Researcher: The target is Cystatin-B: MMCGAPSAAKPATAETQKLVDAVKAQLEEKENQKYSVFKAVSYKNQVVAGTNYFVKVDVGEENFLHLRVFESLPHENKPPVLAAYQTNKSRHDELAYF

The starting minibinder is: SSREERREQREHARERIRNVREQGREVAQEYRDFMRNGRDASREERREMRQAYRQFQRDARALLRAYQALLQ

Predicted complex (target, then binder):
């Protein structure tokens, strides 16, 4: 296992929801789709001169997304960035590095 | 309100600090296991792992300092 692998998965918190809400518009533009259900379920974090968050998001109808969201250092005053994502995931698909 | 905003910022910082510290322990254990049990790893692979661990430590310390400053 390599140094700096993502953490163990943890239940989403209010902070997790704020994070994915901050990148929701970026995702909707890329998918050309609006998500009326957008609930963070769980996440992993990874230190990378800032932090990558791998977040499982419930978008309803037993459909889930996995997002990779980059959060820079707080004093850099940059908004979170949707760095990558995966669609058509199930509830039981494990969050993995991507 | 600014009082509520400061409370939320502190909660945010505390959660981020907790996350970094938890990953720090995990990565440190992984590094120790690699160096103890990686007998077959090449000299270059060991050097790369050591460099990656040092980079992780620098990045983790920067995160901790930044978020701890928000609690001041």
């Amino acid at each position: 296992m390599m140094c700096g692998a993502p953490s163990a998965a943890k239940p989403a918190t209010a902070e997790t929801q704020k994070l994915v809400d901050a990148v929701k518009a970026q995702l909707e533009e890329k998918e050309n789709q609006k998500y009326s259900v957008f609930k963070a379920v769980s996440y992993k974090n990874q230190v990378v001169a800032g932090t990558n968050y791998f977040v499982k998001v419930d978008v309803g109808e037993e459909n889930f997304l996995h997002l990779r969201v980059f959060e820079s250092l707080p004093h850099e005053n940059k908004p979170p960035v949707l760095a990558a994502y995966q669609t058509n995931k199930s509830r039981h698909d494990e969050l993995a590095y991507f | 309100s600014s009082r509520e905003e400061r409370r939320e910022q502190r909660e945010h910082a505390r959660e981020r600090i907790r996350n970094v510290r938890e990953q720090g322990r995990e990565v440190a254990q992984e590094y120790r296991d690699f160096m103890r049990n990686g007998r077959d790893a090449s000299r270059e692979e060991r050097r790369e792992m050591r460099q990656a661990y040092r980079q992780f430590q620098r990045d983790a310390r920067a995160l901790l300092r930044a978020y701890q400053a928000l609690l001041q």

Modeller: The structures and binding outcomes here all come from prediction, not measurement.

Researcher: Following Q23N and A52E, how does the binder compare with the starting design?

Modeller: It is predicted to bind better, and both changes carry forward. In helix 1, Gln23 hydrogen-bonds to the target backbone at Ala5 and Val47. The shorter Asn23 keeps the Val47 bond and rests against that residue instead of Gln46. In helix 2, Ala52 grazes target Cys3, while Glu52 grazes Met1 and Met2. Binder Asn19 also gains a hydrogen bond to target Tyr53. Neither change can be credited alone.

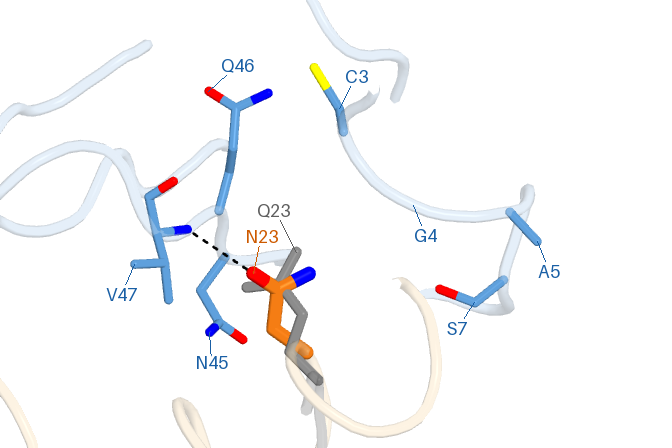
Q23N near target Ala5, Gln46 and Val47, with the old side chain gray, the new one orange and target residues blue. Throughout, dashed lines are the polar contacts of just the one model drawn; the text goes by what most predictions agree on, which may be fewer bonds.

Researcher: Does the A66M variant still hold onto the target as well as before?

Modeller: No, it is predicted to hold on far less well. Ala66 in helix 2 sits against target Pro74, and with methionine the binder cannot be placed reliably. There may be room only for a small side chain, so alanine stays.

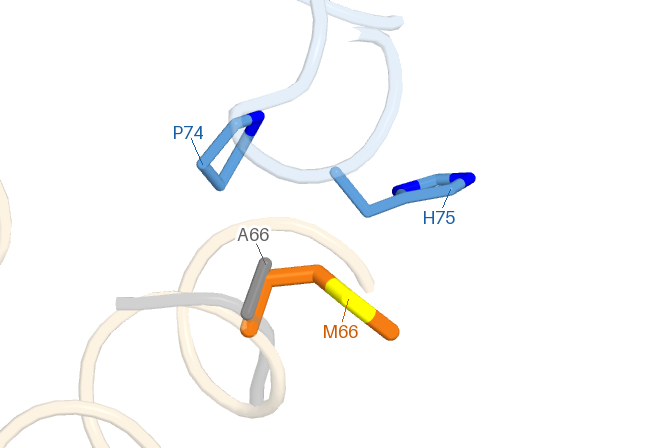
A66M beside target Pro74 and His75.

Researcher: What happens to predicted affinity with E26D and E30S?

Modeller: It falls sharply, and both are dropped. In helix 1, Glu26 lies against target Ser7, while Glu30 contacts Met2 and hydrogen-bonds to the backbone of Gly4 and Ala5. Asp26 and Ser30 only brush this N-terminal stretch. They probably lack the reach, though their effects cannot be separated.

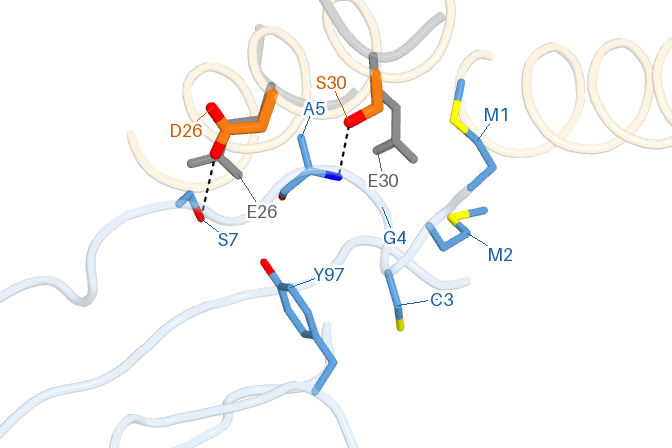
E26D and E30S with target Met2, Gly4, Ala5 and Ser7.

Researcher: Tighter or looser binding after E26S and D59M?

Modeller: Much looser in the prediction, so neither is kept. Glu26 meets target Ser7, and Asp59 in helix 2 meets target Ala49. The variant has no dependable bound arrangement, so contacts cannot show which change is responsible.

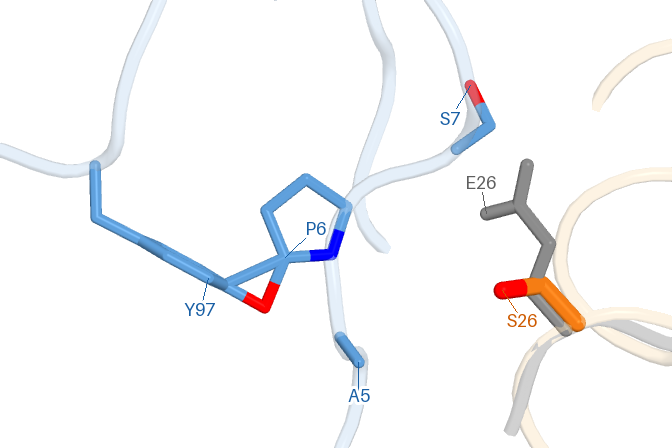
E26S near target Ala5, Pro6 and Ser7.

Researcher: Is V27Y an improvement or a regression over the running best?

Modeller: A predicted regression, so valine stays. Val27 in helix 1 hardly reaches target Gly4, whereas tyrosine presses on Gly4 and Ala5. However, binder Asn23 loses its packing against target Val47, so the ring may disturb the fit nearby.

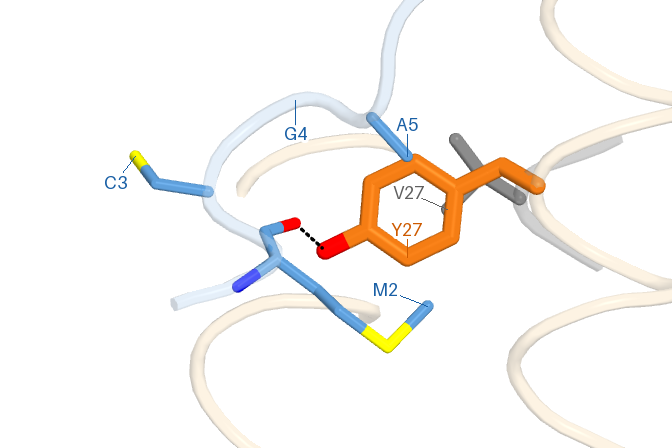
V27Y beside target Gly4 and Ala5.

Researcher: How would binding shift if the binder took on Y31W?

Modeller: It is expected to strengthen, and the change is kept. Tyr31 in helix 1 only skims target Met2, while the larger tryptophan settles against it, plausibly giving that nonpolar side chain a broader surface. Binder Glu26 also gains contact with target Gly4 and a backbone-to-backbone hydrogen bond with Ala5.

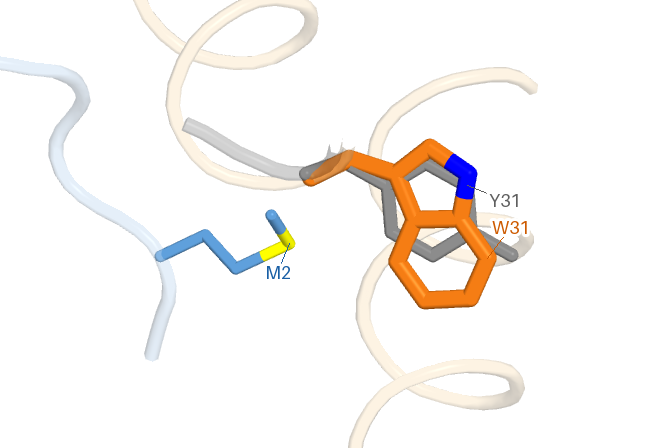
Y31W beside target Met2.

Researcher: Following D59N, how does the binder compare with the running best?

Modeller: It is predicted to bind better and becomes the running best. Asp59 contacts target Ala49 and hydrogen-bonds to its backbone; Asn59 moves both interactions to Val48. An amide can donate a hydrogen bond and carries no charge, which may suit this nonpolar loop. Binder Val20 also comes against target Val47, and Asn23 bonds to the target's Ala5 backbone, although binder Glu26 loses some contacts.

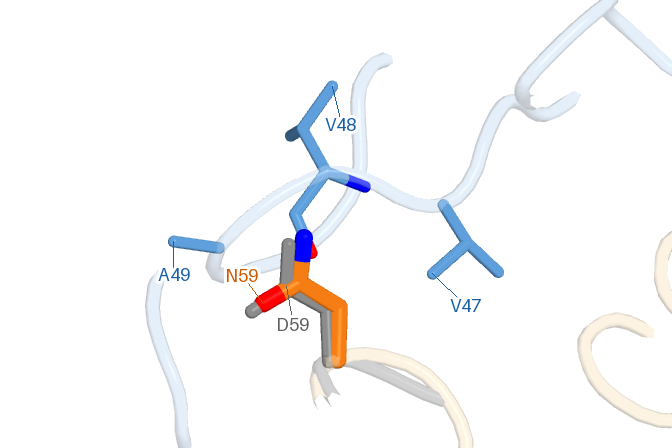
D59N with target Val47, Val48 and Ala49.

Researcher: Does the A62E variant hold on as well as before?

Modeller: Yes, about as well by prediction, and it is not adopted. Ala62 in helix 2 scarcely meets target Leu73, while glutamate lies against it. Binder Asn23 and Glu26 lose contacts with the target's N-terminal stretch, possibly cancelling the gain.

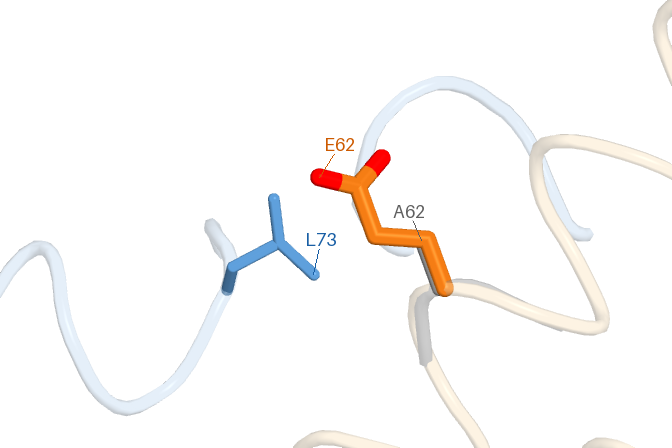
A62E beside target Leu73.

Researcher: Describe the effect of H12R on predicted affinity.

Modeller: It holds roughly steady, so histidine remains. His12 in helix 1 hydrogen-bonds to target Glu15. Arginine makes a salt bridge there but brings its positive charge near target Lys18, so attraction and repulsion may balance.

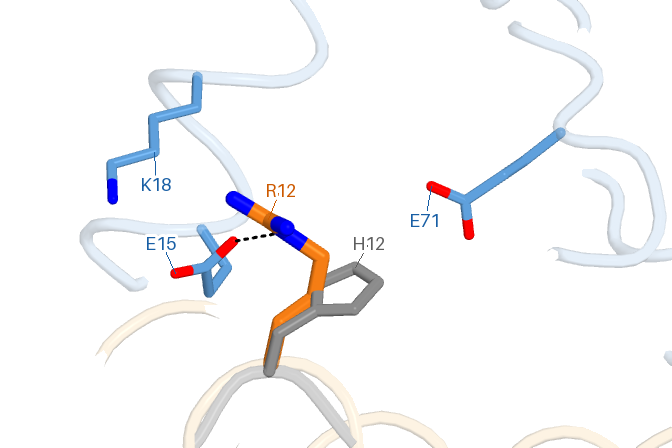
H12R with target Glu15 and Lys18.

Researcher: Tighter or looser after E26F and N59K?

Modeller: Predicted binding is far looser, and both are discarded. Glu26 and Asn59 hydrogen-bond to the target backbone at Ala8 and Val48, respectively. With phenylalanine and lysine, the binder's placement is too uncertain to describe new contacts or blame either change.

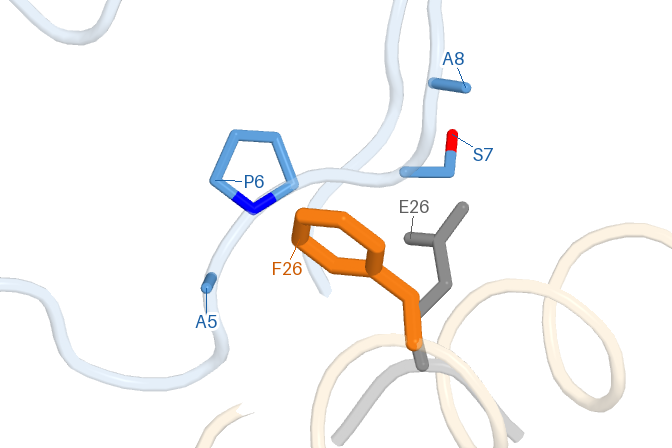
E26F near target Ser7 and Ala8.

Researcher: Is N59L alone an improvement or a regression?

Modeller: A large predicted regression, so Asn59 stays. Leucine rests on target Val48 and Ala49, but its side chain cannot hydrogen-bond to the backbone. Both aspartate and asparagine make such a bond, suggesting it matters more here than added nonpolar contact.

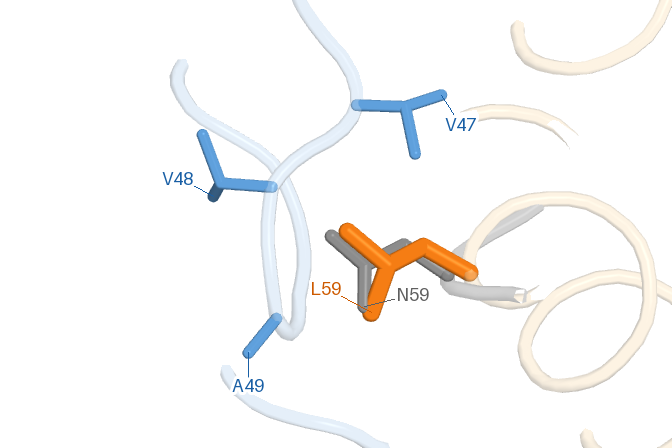
N59L with target Val47, Val48 and Ala49.

Researcher: How would binding shift with L63M?

Modeller: It is expected to weaken greatly, so leucine is retained. Leu63 in helix 2 nestles against target Val47 and Gly50. Methionine keeps Gly50 but trades Val47 for Leu73, and binder Asn23 and Asn59 lose bonds to the target backbone. Branched leucine may seat the helices better.

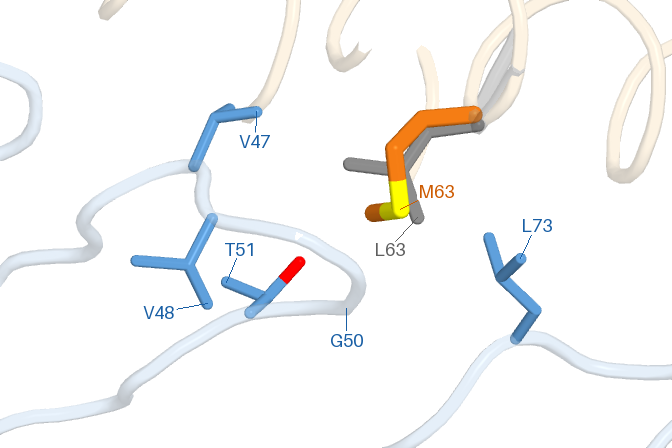
L63M among target Val47, Gly50 and Leu73.

Researcher: Following F34M, how does the design compare with the running best?

Modeller: It is predicted to bind comparably, and is not carried forward. Neither side chain at this helix 1 position touches the target consistently, which probably explains the similarity.

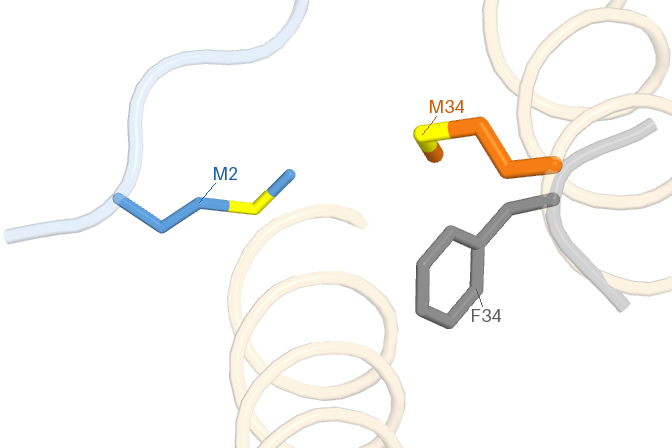
F34M with target Met2.

Researcher: Does the N19Y variant still hold on as well?

Modeller: No, its predicted hold is far weaker, so asparagine stays. Asn19 in helix 1 hydrogen-bonds to target Lys10, Tyr43 and Tyr53, and has a backbone hydrogen bond with Asn45. Tyrosine bonds to the Asn45 backbone and touches Val47, but loses the rest of that network. Binder His12 and Glu15 also lose hydrogen bonds, suggesting the ring displaces this part of the helix.

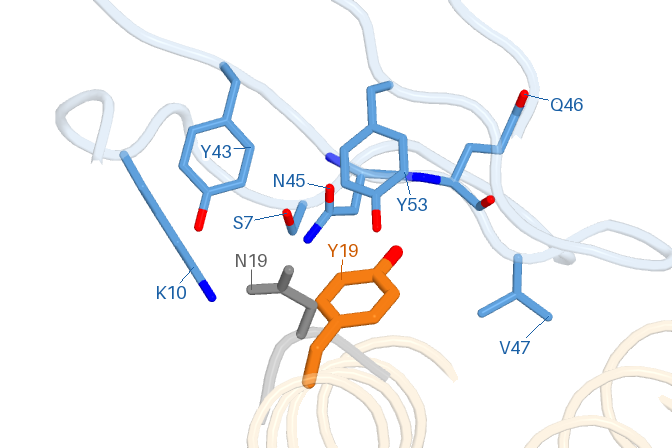
N19Y among target Lys10, Tyr43, Asn45 and Tyr53.

Researcher: What does E52W do to predicted affinity?

Modeller: It falls, so Glu52 remains. In the running best, Glu52 lies against target Met1 and Cys3. Tryptophan swaps Cys3 for Met2, while binder Asn23 and Glu26 lose bonds to the target backbone at Ala5 and Ala8. Despite some new contacts, the bulk may shift the target's N-terminus unfavorably.

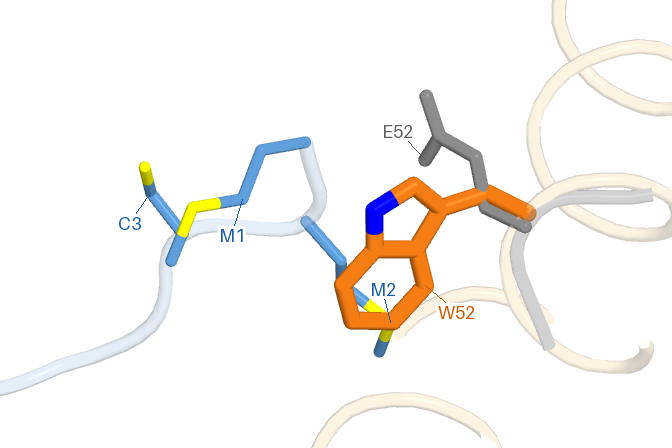
E52W beside target Met1, Met2 and Cys3.

Researcher: Tighter or looser after N23S?

Modeller: Tighter, as modelled, and the change is kept. Asn23 hydrogen-bonds to the target backbone at Ala5 and Val47, whereas serine bonds to target Asn45. Binder Val20, Glu26 and Val27 lose contacts, so the contacts do not readily explain the gain. A smaller polar side chain may simply fit better.

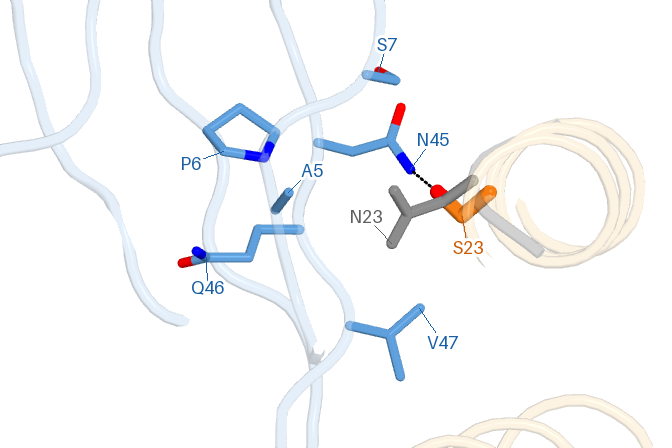
N23S near target Ala5, Asn45 and Val47.

Researcher: Which design is best overall?

Modeller: The one carrying Q23S, Y31W, A52E and D59N, which is predicted to bind far better than the start, with a confidently modelled interface. Its sequence is: SSREERREQREHARERIRNVRESGREVAQEWRDFMRNGRDASREERREMRQEYRQFQRNARALLRAYQALLQ

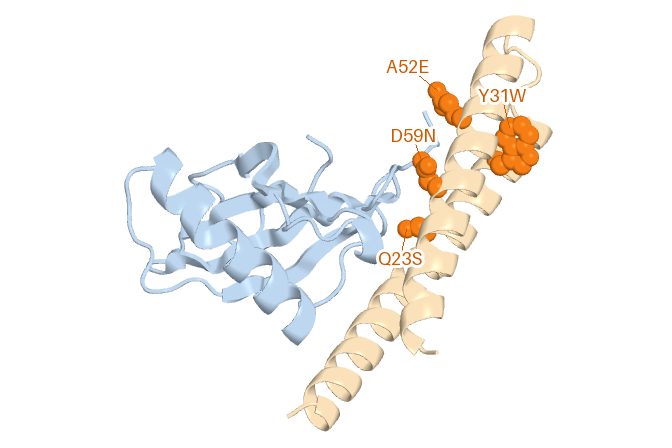
The final complex, with the target pale blue, the binder pale orange and side chains that differ from the start as orange spheres.

Researcher: What does this target want from a binder?

Modeller: On helix 1, the predictions favor compact polar side chains: Asn19 for target Lys10, Tyr43 and Tyr53, and Ser23 for target Asn45. Around them, binder His12 and Glu15 hydrogen-bond to target Glu15 and Thr13, while binder Arg16 and Glu22 form salt bridges with target Glu71 and Lys10. Facing the target's N-terminus, they favor the long glutamates at 26 and 30, judged as a pair, and a broad aromatic ring at 31.

On helix 2, they favor a neutral hydrogen-bonding amide at 59 for the target's Val48 backbone, leucine at 63 against target Val47 and Gly50, and small alanine at 66 against target Pro74. Binder Phe56 also covers Val47, and binder Tyr67 and Leu70 cover Pro74.

They disfavor extra bulk at 19, 27, 52 and 66, leucine at 59, methionine at 63, and shortening 26 and 30 together. The changes tried at 12, 34 and 62 make little predicted difference.